# Side-chain swaps in a minibinder against Bacillus subtilis YslB

The binder covers a two-part surface on YslB, an uncharacterized protein from Bacillus subtilis. One part is helical and mixes methionine, leucine and aromatic side chains with polar groups. The other consists of strands and adjoining loops, where acidic and basic residues flank nonpolar ones.

Target sequence: MKSKFEASIDNLKEIEMNAYAYELIREIVLPDMLGQDYSSMMYWAGKHLARKFPLESWEEFPAFFEEAGWGTLTNVSAKKQELEFELEGPIISNRLKHQKEPCFQLEAGFIAEQIQLMNDQIAESYEQVKKRADKVVLTVKWDMKDPV

Starting minibinder, 73 residues: NDLDDAQRRRQANHRMFGISYVRLMIKYGRIFYPGVSPEDIKQAVVKAALAYFKELGFAEDDFKYLKEEAKKL

In silico complex, binder last:
Amino acid sequence: MKSKFEASIDNLKEIEMNAYAYELIREIVLPDMLGQDYSSMMYWAGKHLARKFPLESWEEFPAFFEEAGWGTLTNVSAKKQELEFELEGPIISNRLKHQKEPCFQLEAGFIAEQIQLMNDQIAESYEQVKKRADKVVLTVKWDMKDPV
Amino acid sequence: NDLDDAQRRRQANHRMFGISYVRLMIKYGRIFYPGVSPEDIKQAVVKAALAYFKELGFAEDDFKYLKEEAKKL
Repeated sequence: MKSKFEASIDNLKEIEMNAYAYELIREIVLPDMLGQDYSSMMYWAGKHLARKFPLESWEEFPAFFEEAGWGTLTNVSAKKQELEFELEGPIISNRLKHQKEPCFQLEAGFIAEQIQLMNDQIAESYEQVKKRADKVVLTVKWDMKDPV
Repeated sequence: NDLDDAQRRRQANHRMFGISYVRLMIKYGRIFYPGVSPEDIKQAVVKAALAYFKELGFAEDDFKYLKEEAKKL
């Protein structure tokens, strides 16, 4: 039996829902349940999500972010072992305006695991919130394991 | 350099995740199993967490600290 879960996820992409519904879960329910551990748990949740939805290249990240309602992602630096993205958009602006400690670890973990899967090398990422610039910078770095 | 930086970040992220995971499981274990001693809950949680992290492919050395840190929780 082809997964009913896979079919239901594809159908959801055609259903509209306001940002309010997403933000209730993302910025109220989950932080209330996880408390001080929200940030670290969301980072790992992002990694697990990436394993369920593996992408073929980082150039696909912007499209996934739009489909997932995570905001507008733009690549601003691409180096041999580092990528830098900026995250913007109305949801981002609203979260930065109303949250004292906004958290983007879900997105950071997603990006890190995608890069690790693509390159088969250890990858980790981090966020830098730029409230005055109304954006978030997401940076992912990875290693090559070379015997010396 | 970038190679050392990613490795250091991975170790820090694994430590933060491990502590957070165990803290949450102990908290809810105490709530759902009030008749079980706190020490037995902590031991069961650490054992389950280490097995789970190994299944995820994490290096065992990244989580050696959990037994001692759980005593503080």

The binder's first helix spans both parts. Its early turns meet target Ile122, Glu124, Tyr126 and Lys141 through Asp143, while its later turns meet target Leu34, Asp37, Met41 and Trp44. Below, residues not marked as belonging to the target are the binder's.

All structures and outcomes here come from computation and remain to be checked by experiment. Each mutant is compared with the reference, the best design up to that point.

## Asp5→Glu + Arg9→Met

Asp5→Glu + Arg9→Met is far superior to the starting design by the score. In the first helix, Glu5 keeps the salt bridge to target Lys141 and, being longer, also packs against it. Met9 retains the arginine's contacts with target Glu124 and Tyr126, adds target Ser125, and removes a positive charge near that lysine. Less repulsion and closer packing plausibly both contribute. This mutant becomes the reference.

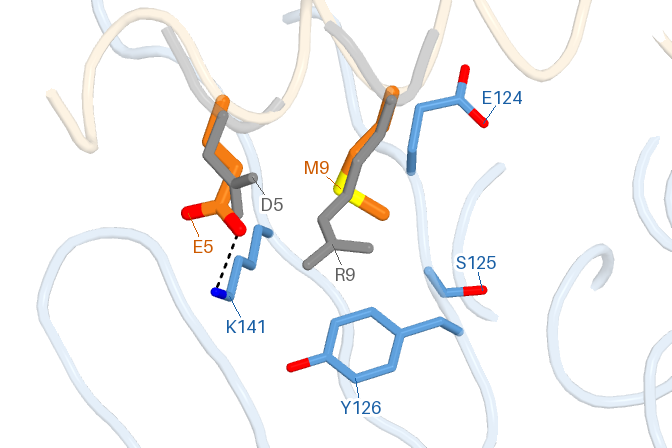
Arg9→Met and Asp5→Glu beside target Glu124, Ser125, Tyr126 and Lys141, with old side chains gray, new ones orange and target residues blue. These views use one predicted model apiece and draw its polar contacts as dashes; the text counts only contacts that most of the models share.

## Glu5→Tyr + Tyr21→Val

By the score, Glu5→Tyr + Tyr21→Val is probably inferior. Tyr5 lies against target Tyr126 and Lys141 but cannot form the salt bridge, which passes to Asp2. Val21 packs against target Met41, which the tyrosine only grazed. Elsewhere, Met9 loses target Ser125 and Phe58 loses target Trp44, possibly offsetting the new contacts. The reference stands.

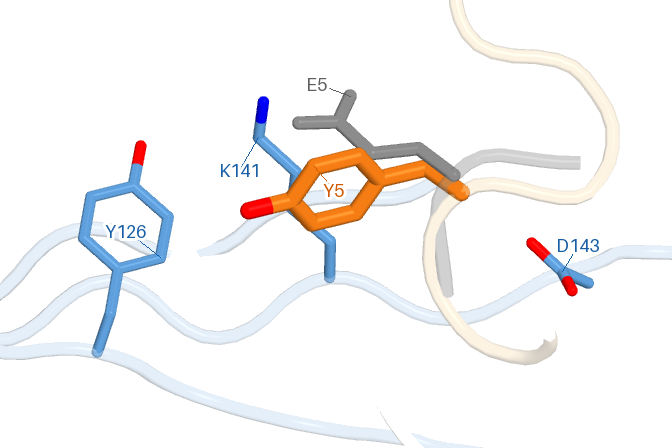
Glu5→Tyr with target Tyr126, Lys141 and Asp143.

## Gln7→Arg + Asn13→His + Arg23→His

The mutant Gln7→Arg + Asn13→His + Arg23→His is likely inferior by the score and is not kept. Arg7 gains a salt bridge to target Asp146, and His13 preserves the hydrogen bonds to target Tyr43 and Glu124 while reaching the backbone of target Ser125. His23, however, replaces the salt bridge to target Asp37 with a hydrogen bond, and Phe58 leaves target Trp44. These losses may outweigh the gains.

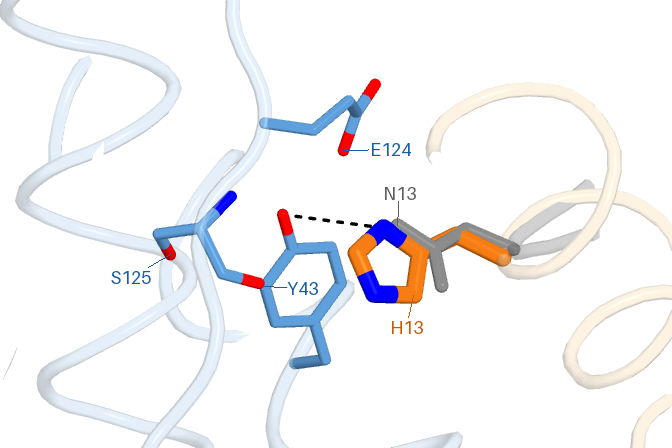
Asn13→His among target Tyr43, Glu124 and Ser125.

## Glu5→Ala + Phe17→Trp

Glu5→Ala + Phe17→Trp is far inferior by the score, with no reliable binding pose predicted. Alanine cannot maintain the salt bridge to target Lys141, and tryptophan may be too large for the place Phe17 occupies against target Met41 and Trp44. Either swap could be responsible.

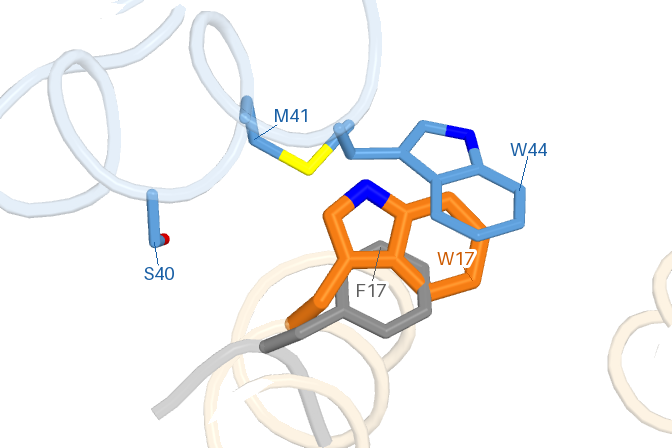
Phe17→Trp near target Ser40, Met41 and Trp44.

## Leu24→Val + Ala49→Gly

With Leu24→Val + Ala49→Gly, the score is essentially unchanged, and the reference stays. The shorter Val24 still meets target Leu34 and Asp37 but no longer reaches target Met41, suggesting that this contact is dispensable. Position 49, in the second helix, has no lasting contact with the target in either form.

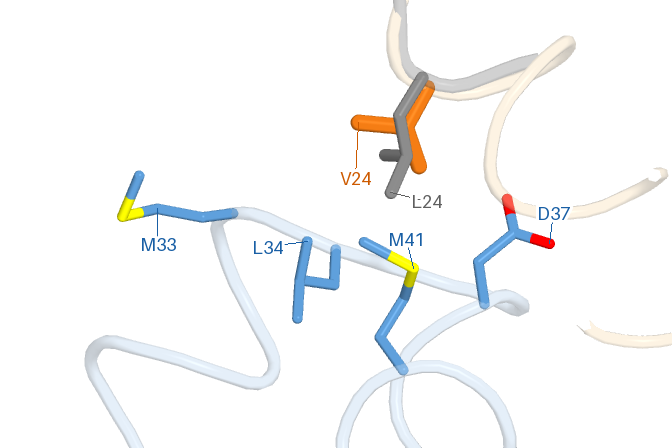
Leu24→Val with target Met33, Leu34, Asp37 and Met41.

## Phe17→Asp + Tyr28→Val

The score places Phe17→Asp + Tyr28→Val far below the reference, and the binder cannot be positioned with confidence. Aspartate puts a charge where a ring lay against target Met41 and Trp44, a setting in which shedding water is probably costly. Valine also lacks the hydroxyl available to Tyr28 for its hydrogen bond to the backbone of target Met33.

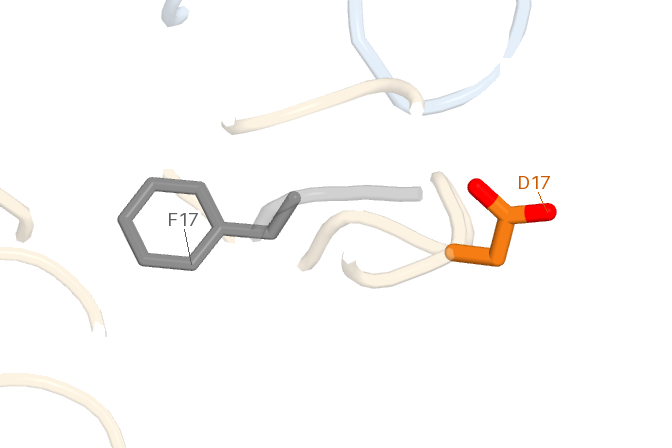
Phe17→Asp, with the old binder laid onto the new pose and no target residue near enough to draw.

## Ala6→Trp + Arg10→Lys + Ser20→His

Ala6→Trp + Arg10→Lys + Ser20→His proves far inferior by the score and yields no dependable pose. Ala6 sits against target Ile122 and Trp142, and Ser20 hydrogen-bonds to target Asp37 and Ser40, so rings may crowd both sites. Lysine keeps the charge of Arg10 but may not reproduce its links to both target Gln116 and Glu124.

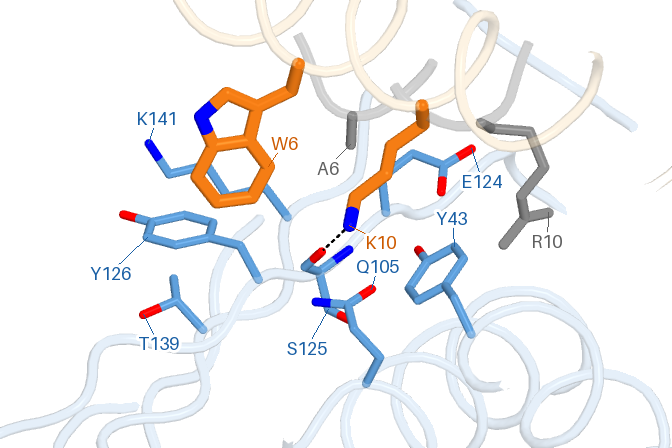
Ala6→Trp and Arg10→Lys near target Tyr43, Glu124, Tyr126 and Lys141, with the old binder overlaid on the new pose.

## Phe17→Val + Tyr21→Trp + Leu24→His

Combining Phe17→Val + Tyr21→Trp + Leu24→His gives a mutant far inferior by the score, with an uncertain placement. All three positions lie around target Met41 in the reference. Shrinking Phe17, enlarging the marginal Tyr21 and making Leu24 polar probably spoil the fit to this nonpolar patch, though their effects cannot be separated.

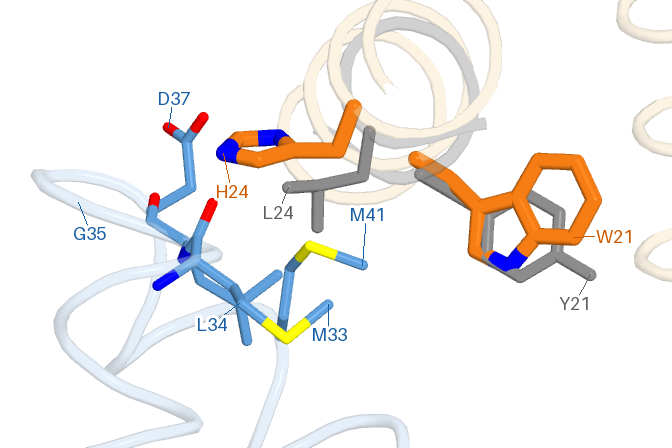
Leu24→His and Tyr21→Trp near target Met33, Leu34, Asp37 and Met41, with the old binder superposed on the new pose.

## Met9→Tyr + Arg10→Glu

Met9→Tyr + Arg10→Glu is far inferior by the score, and no convincing complex emerges. Arg10 forms a salt bridge with target Glu124, so glutamate would be expected to turn attraction into repulsion. A rigid tyrosine may also follow target Glu124 through Tyr126 less closely than flexible methionine does.

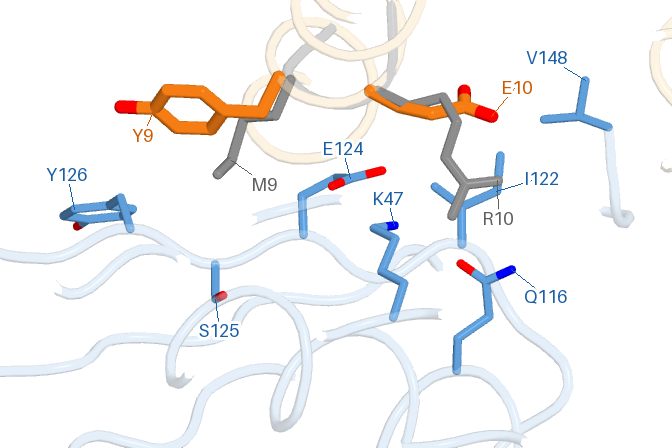
Arg10→Glu and Met9→Tyr with target Lys47, Gln116, Ile122, Glu124 and Tyr126.

## Leu3→Tyr + Gln7→Asn + Arg10→Lys

By the score, Leu3→Tyr + Gln7→Asn + Arg10→Lys is inferior. Tyr3, in the opening loop, gains packing against target Lys145, but Asn7 loses a backbone hydrogen bond with target Asp143. Lys10 still rests on target Ile122 and Glu124, without the salt bridge to the latter or the hydrogen bond to target Gln116. Arginine's branched tip may therefore supply something that charge alone does not.

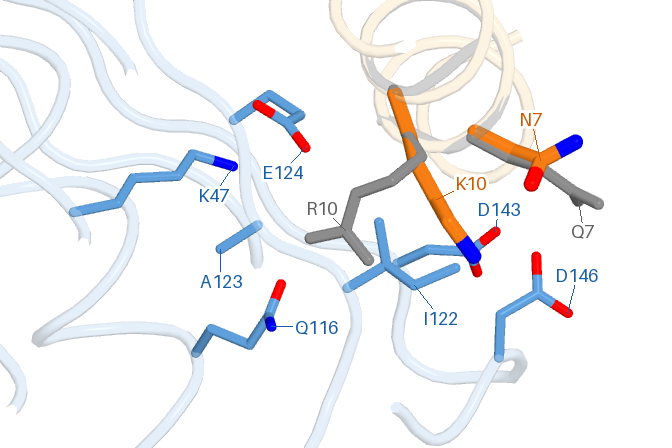
Arg10→Lys and Gln7→Asn with target Gln116, Ile122, Glu124 and Asp143.

## Asp2→Asn + Met16→Ser

The pair Asp2→Asn + Met16→Ser is inferior by the score. Asn2 gives the opening loop a hydrogen bond to target Gln81, where aspartate had no steady partner. In the first helix, Ser16 only brushes target Ser40, against which methionine packed. The contacts do not clearly explain the decline.

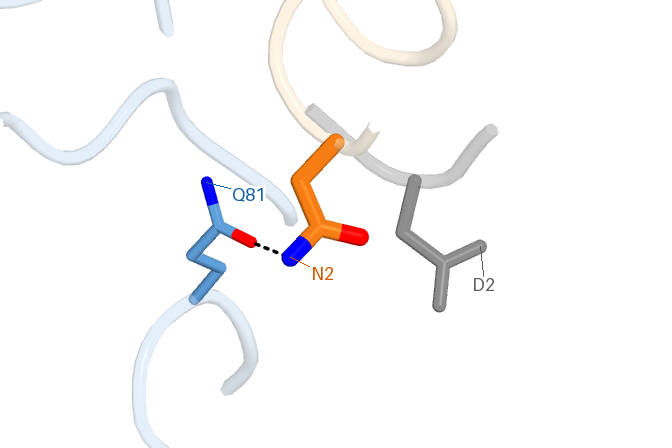
Asp2→Asn beside target Gln81.

## Glu5→Asp + Arg10→Thr

Glu5→Asp + Arg10→Thr comes out far inferior by the score. Asp5 keeps the salt bridge to target Lys141 but loses the packing. Thr10 hydrogen-bonds to target Glu124 in place of a salt bridge and does not reach target Gln116, while Phe58 parts from target Trp44. Side-chain length appears to matter at one or both positions.

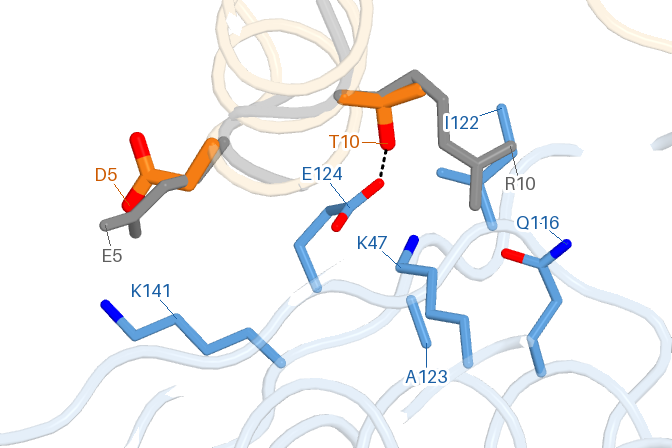
Arg10→Thr and Glu5→Asp with target Gln116, Ile122, Glu124 and Lys141.

## Met9→Arg + Arg10→Ile + Tyr28→Phe

The score rates Met9→Arg + Arg10→Ile + Tyr28→Phe far inferior, and its pose is unresolved. Arg9 restores the charge that originally lay near target Lys141. Isoleucine cannot make the polar links of Arg10 to target Gln116 and Glu124, and Phe28 has no hydroxyl to offer the backbone of target Met33. Each is a plausible cost.

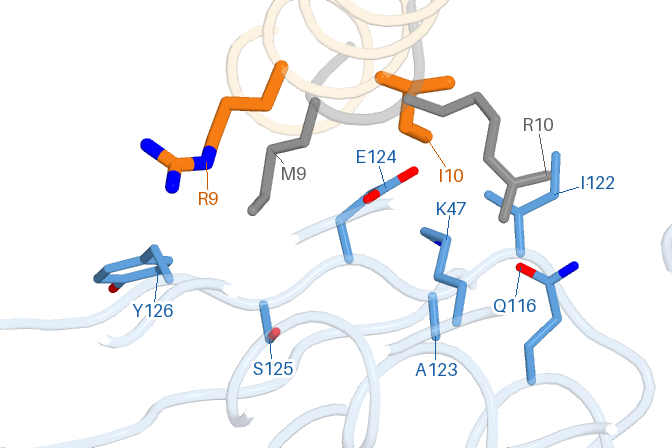
Arg10→Ile and Met9→Arg with target Gln116, Ile122, Glu124 and Tyr126.

## Leu3→Arg + Ala6→Trp

Leu3→Arg + Ala6→Trp is far inferior by the score and has no trustworthy pose. Leu3 only skims target Gln81 and Asp143, whereas Ala6 fits against target Ile122 and Trp142. Both mutants carrying Trp6 fare badly, which points to crowding there, although neither isolates that swap.

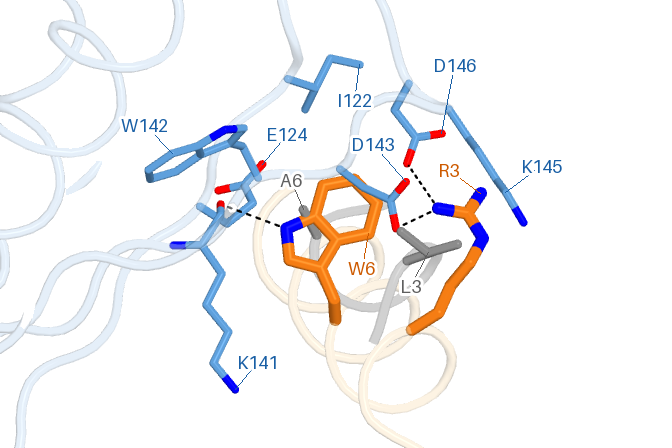
Ala6→Trp and Leu3→Arg near target Ile122, Trp142, Asp143 and Lys145.

## Arg23→Tyr + Tyr52→Leu

By the score, Arg23→Tyr + Tyr52→Leu is far inferior, with its placement in doubt. Arg23 hydrogen-bonds to target Gln36 and forms a salt bridge with target Asp37 that neutral tyrosine cannot replace. Tyr52, in the second helix, has no persistent target contact in the reference, though it might support the binder's fold.

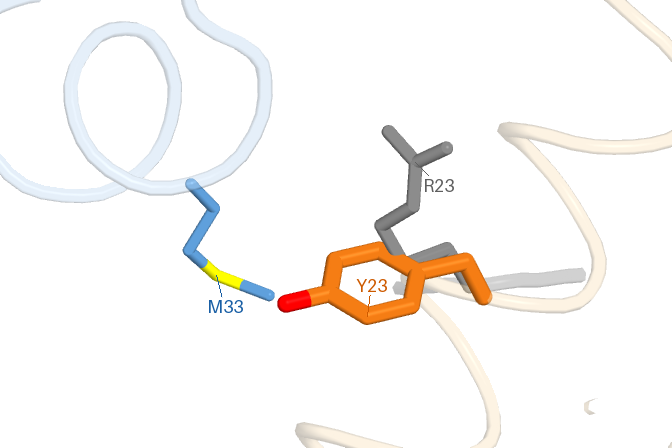
Arg23→Tyr near target Met33, with the old binder aligned onto the new pose.

## Asp4→Thr + Ala6→Val + Met16→Ser

Asp4→Thr + Ala6→Val + Met16→Ser is far superior by the score. In the opening loop, Thr4 removes a negative charge near target Asp146 and hydrogen-bonds to target Asp143. Val6 keeps alanine's packing against target Ile122 and Trp142 and extends it to target Ala123, Glu124, Lys141 and Asp143, apparently filling spare room. Ser16 again gives up packing against target Ser40, so the other two swaps are the likelier contributors. All three enter the reference.

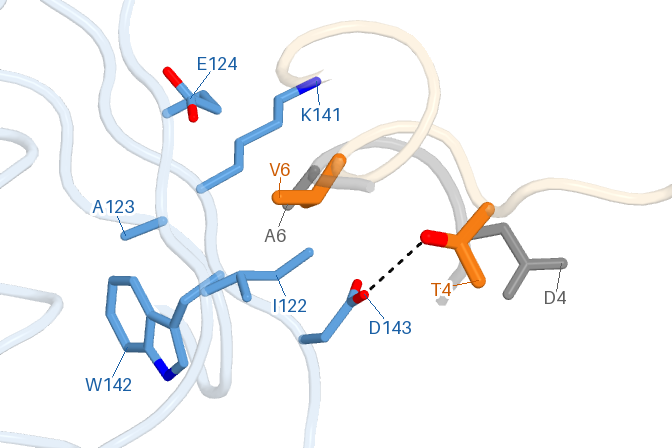
Ala6→Val and Asp4→Thr with target Ile122, Ala123, Glu124, Lys141, Trp142 and Asp143.

## Glu5→Trp + Val6→Tyr + Phe17→Ser

The mutant Glu5→Trp + Val6→Tyr + Phe17→Ser is far inferior by the score and lacks a credible pose. Tryptophan forfeits the salt bridge to target Lys141, tyrosine probably overfills the space beside target Ile122 and Trp142, and serine offers little nonpolar surface to target Met41 and Trp44.

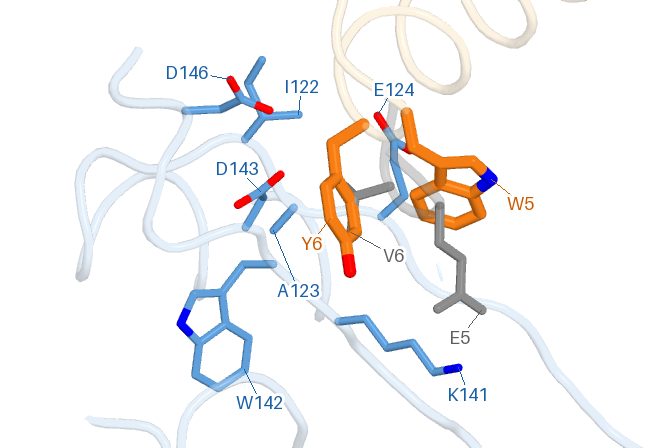
Val6→Tyr and Glu5→Trp near target Ile122, Lys141, Trp142 and Asp143.

## Gln7→Glu + Ala59→Asp

The score marks Gln7→Glu + Ala59→Asp as inferior. Glu7 packs against target Ile122, which glutamine only grazed, but brings a negative charge near target Asp143 and Asp146. Arg10 also loses its links to target Gln116 and Glu124, and both effects may count against the mutant. Loop position 59 has no stable target contact before or after.

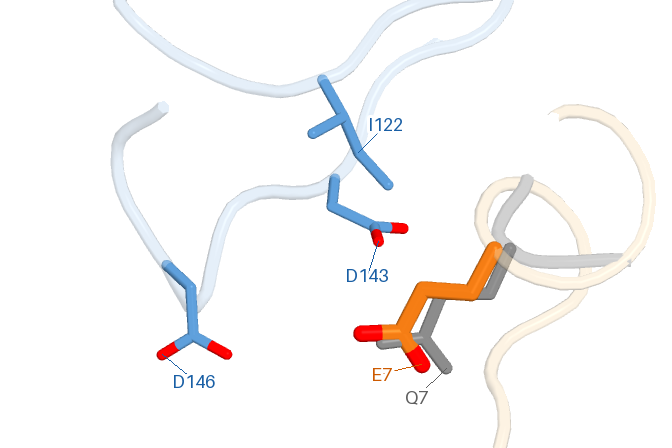
Gln7→Glu with target Ile122, Asp143 and Asp146.

## Leu24→Val + Ala70→Phe

Leu24→Val + Ala70→Phe is superior by the score, and both swaps are kept. Val24 again holds target Leu34 and Asp37 while leaving target Met41, against which Tyr21 now packs. Ser16 takes over the hydrogen bond to target Ser40 from Ser20. Because the earlier Val24 mutant scores level with its reference, Phe70 may contribute. Yet this third-helix position has no steady target partner in either form, so the contacts leave the gain largely unexplained.

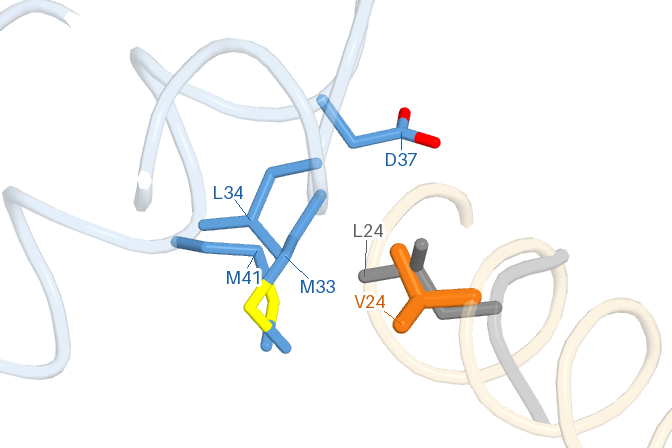
Leu24→Val beside target Met33, Leu34, Asp37 and Met41.

## Asp4→Thr + Asp5→Glu + Ala6→Val + Arg9→Met + Met16→Ser + Leu24→Val + Ala70→Phe

The best design overall carries these seven swaps. It is far superior to the start by the score, and its interface is predicted with confidence.

Final minibinder: NDLTEVQRMRQANHRSFGISYVRVMIKYGRIFYPGVSPEDIKQAVVKAALAYFKELGFAEDDFKYLKEEFKKL

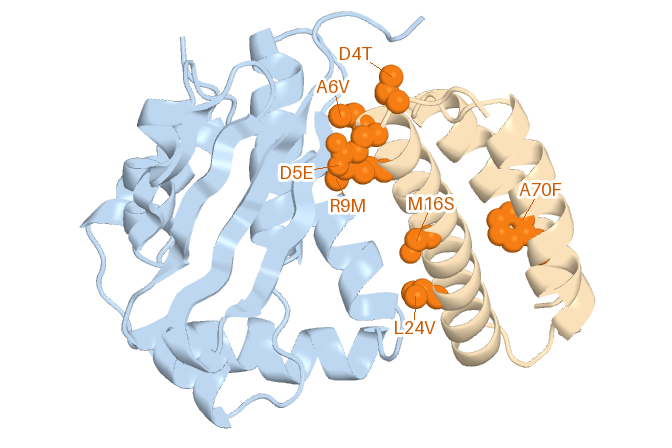
The whole final complex, with the target pale blue, the binder pale orange and side chains that differ from the start as orange spheres.

The predictions favor a helix that engages both parts of the YslB surface. Against the strands, they favor Glu5 paired with target Lys141, a compact Val6 beside target Ile122 and Trp142, and a flexible, uncharged Met9 along target Glu124 through Tyr126. Arg10 links target Gln116 and Glu124, and every mutant replacing it scores lower. Neutral, polar Thr4 and Asn13 add hydrogen bonds to target Asp143 and Glu124, respectively.

Against the helical part, the predictions favor Phe17 on target Met41 and Trp44, a small Ser20 and a positive Arg23 at target Asp37, and an aliphatic residue at position 24 beside target Leu34. In the final model, Lys27 and Tyr28 hydrogen-bond to the backbone of target Met33, and Tyr52 to target Trp44.

Although no swap is tested alone, the predictions argue against large rings at position 6, positive charge at position 9, acids at positions 4 and 7 near target Asp146, and either a bulkier or a much smaller side chain in place of Phe17.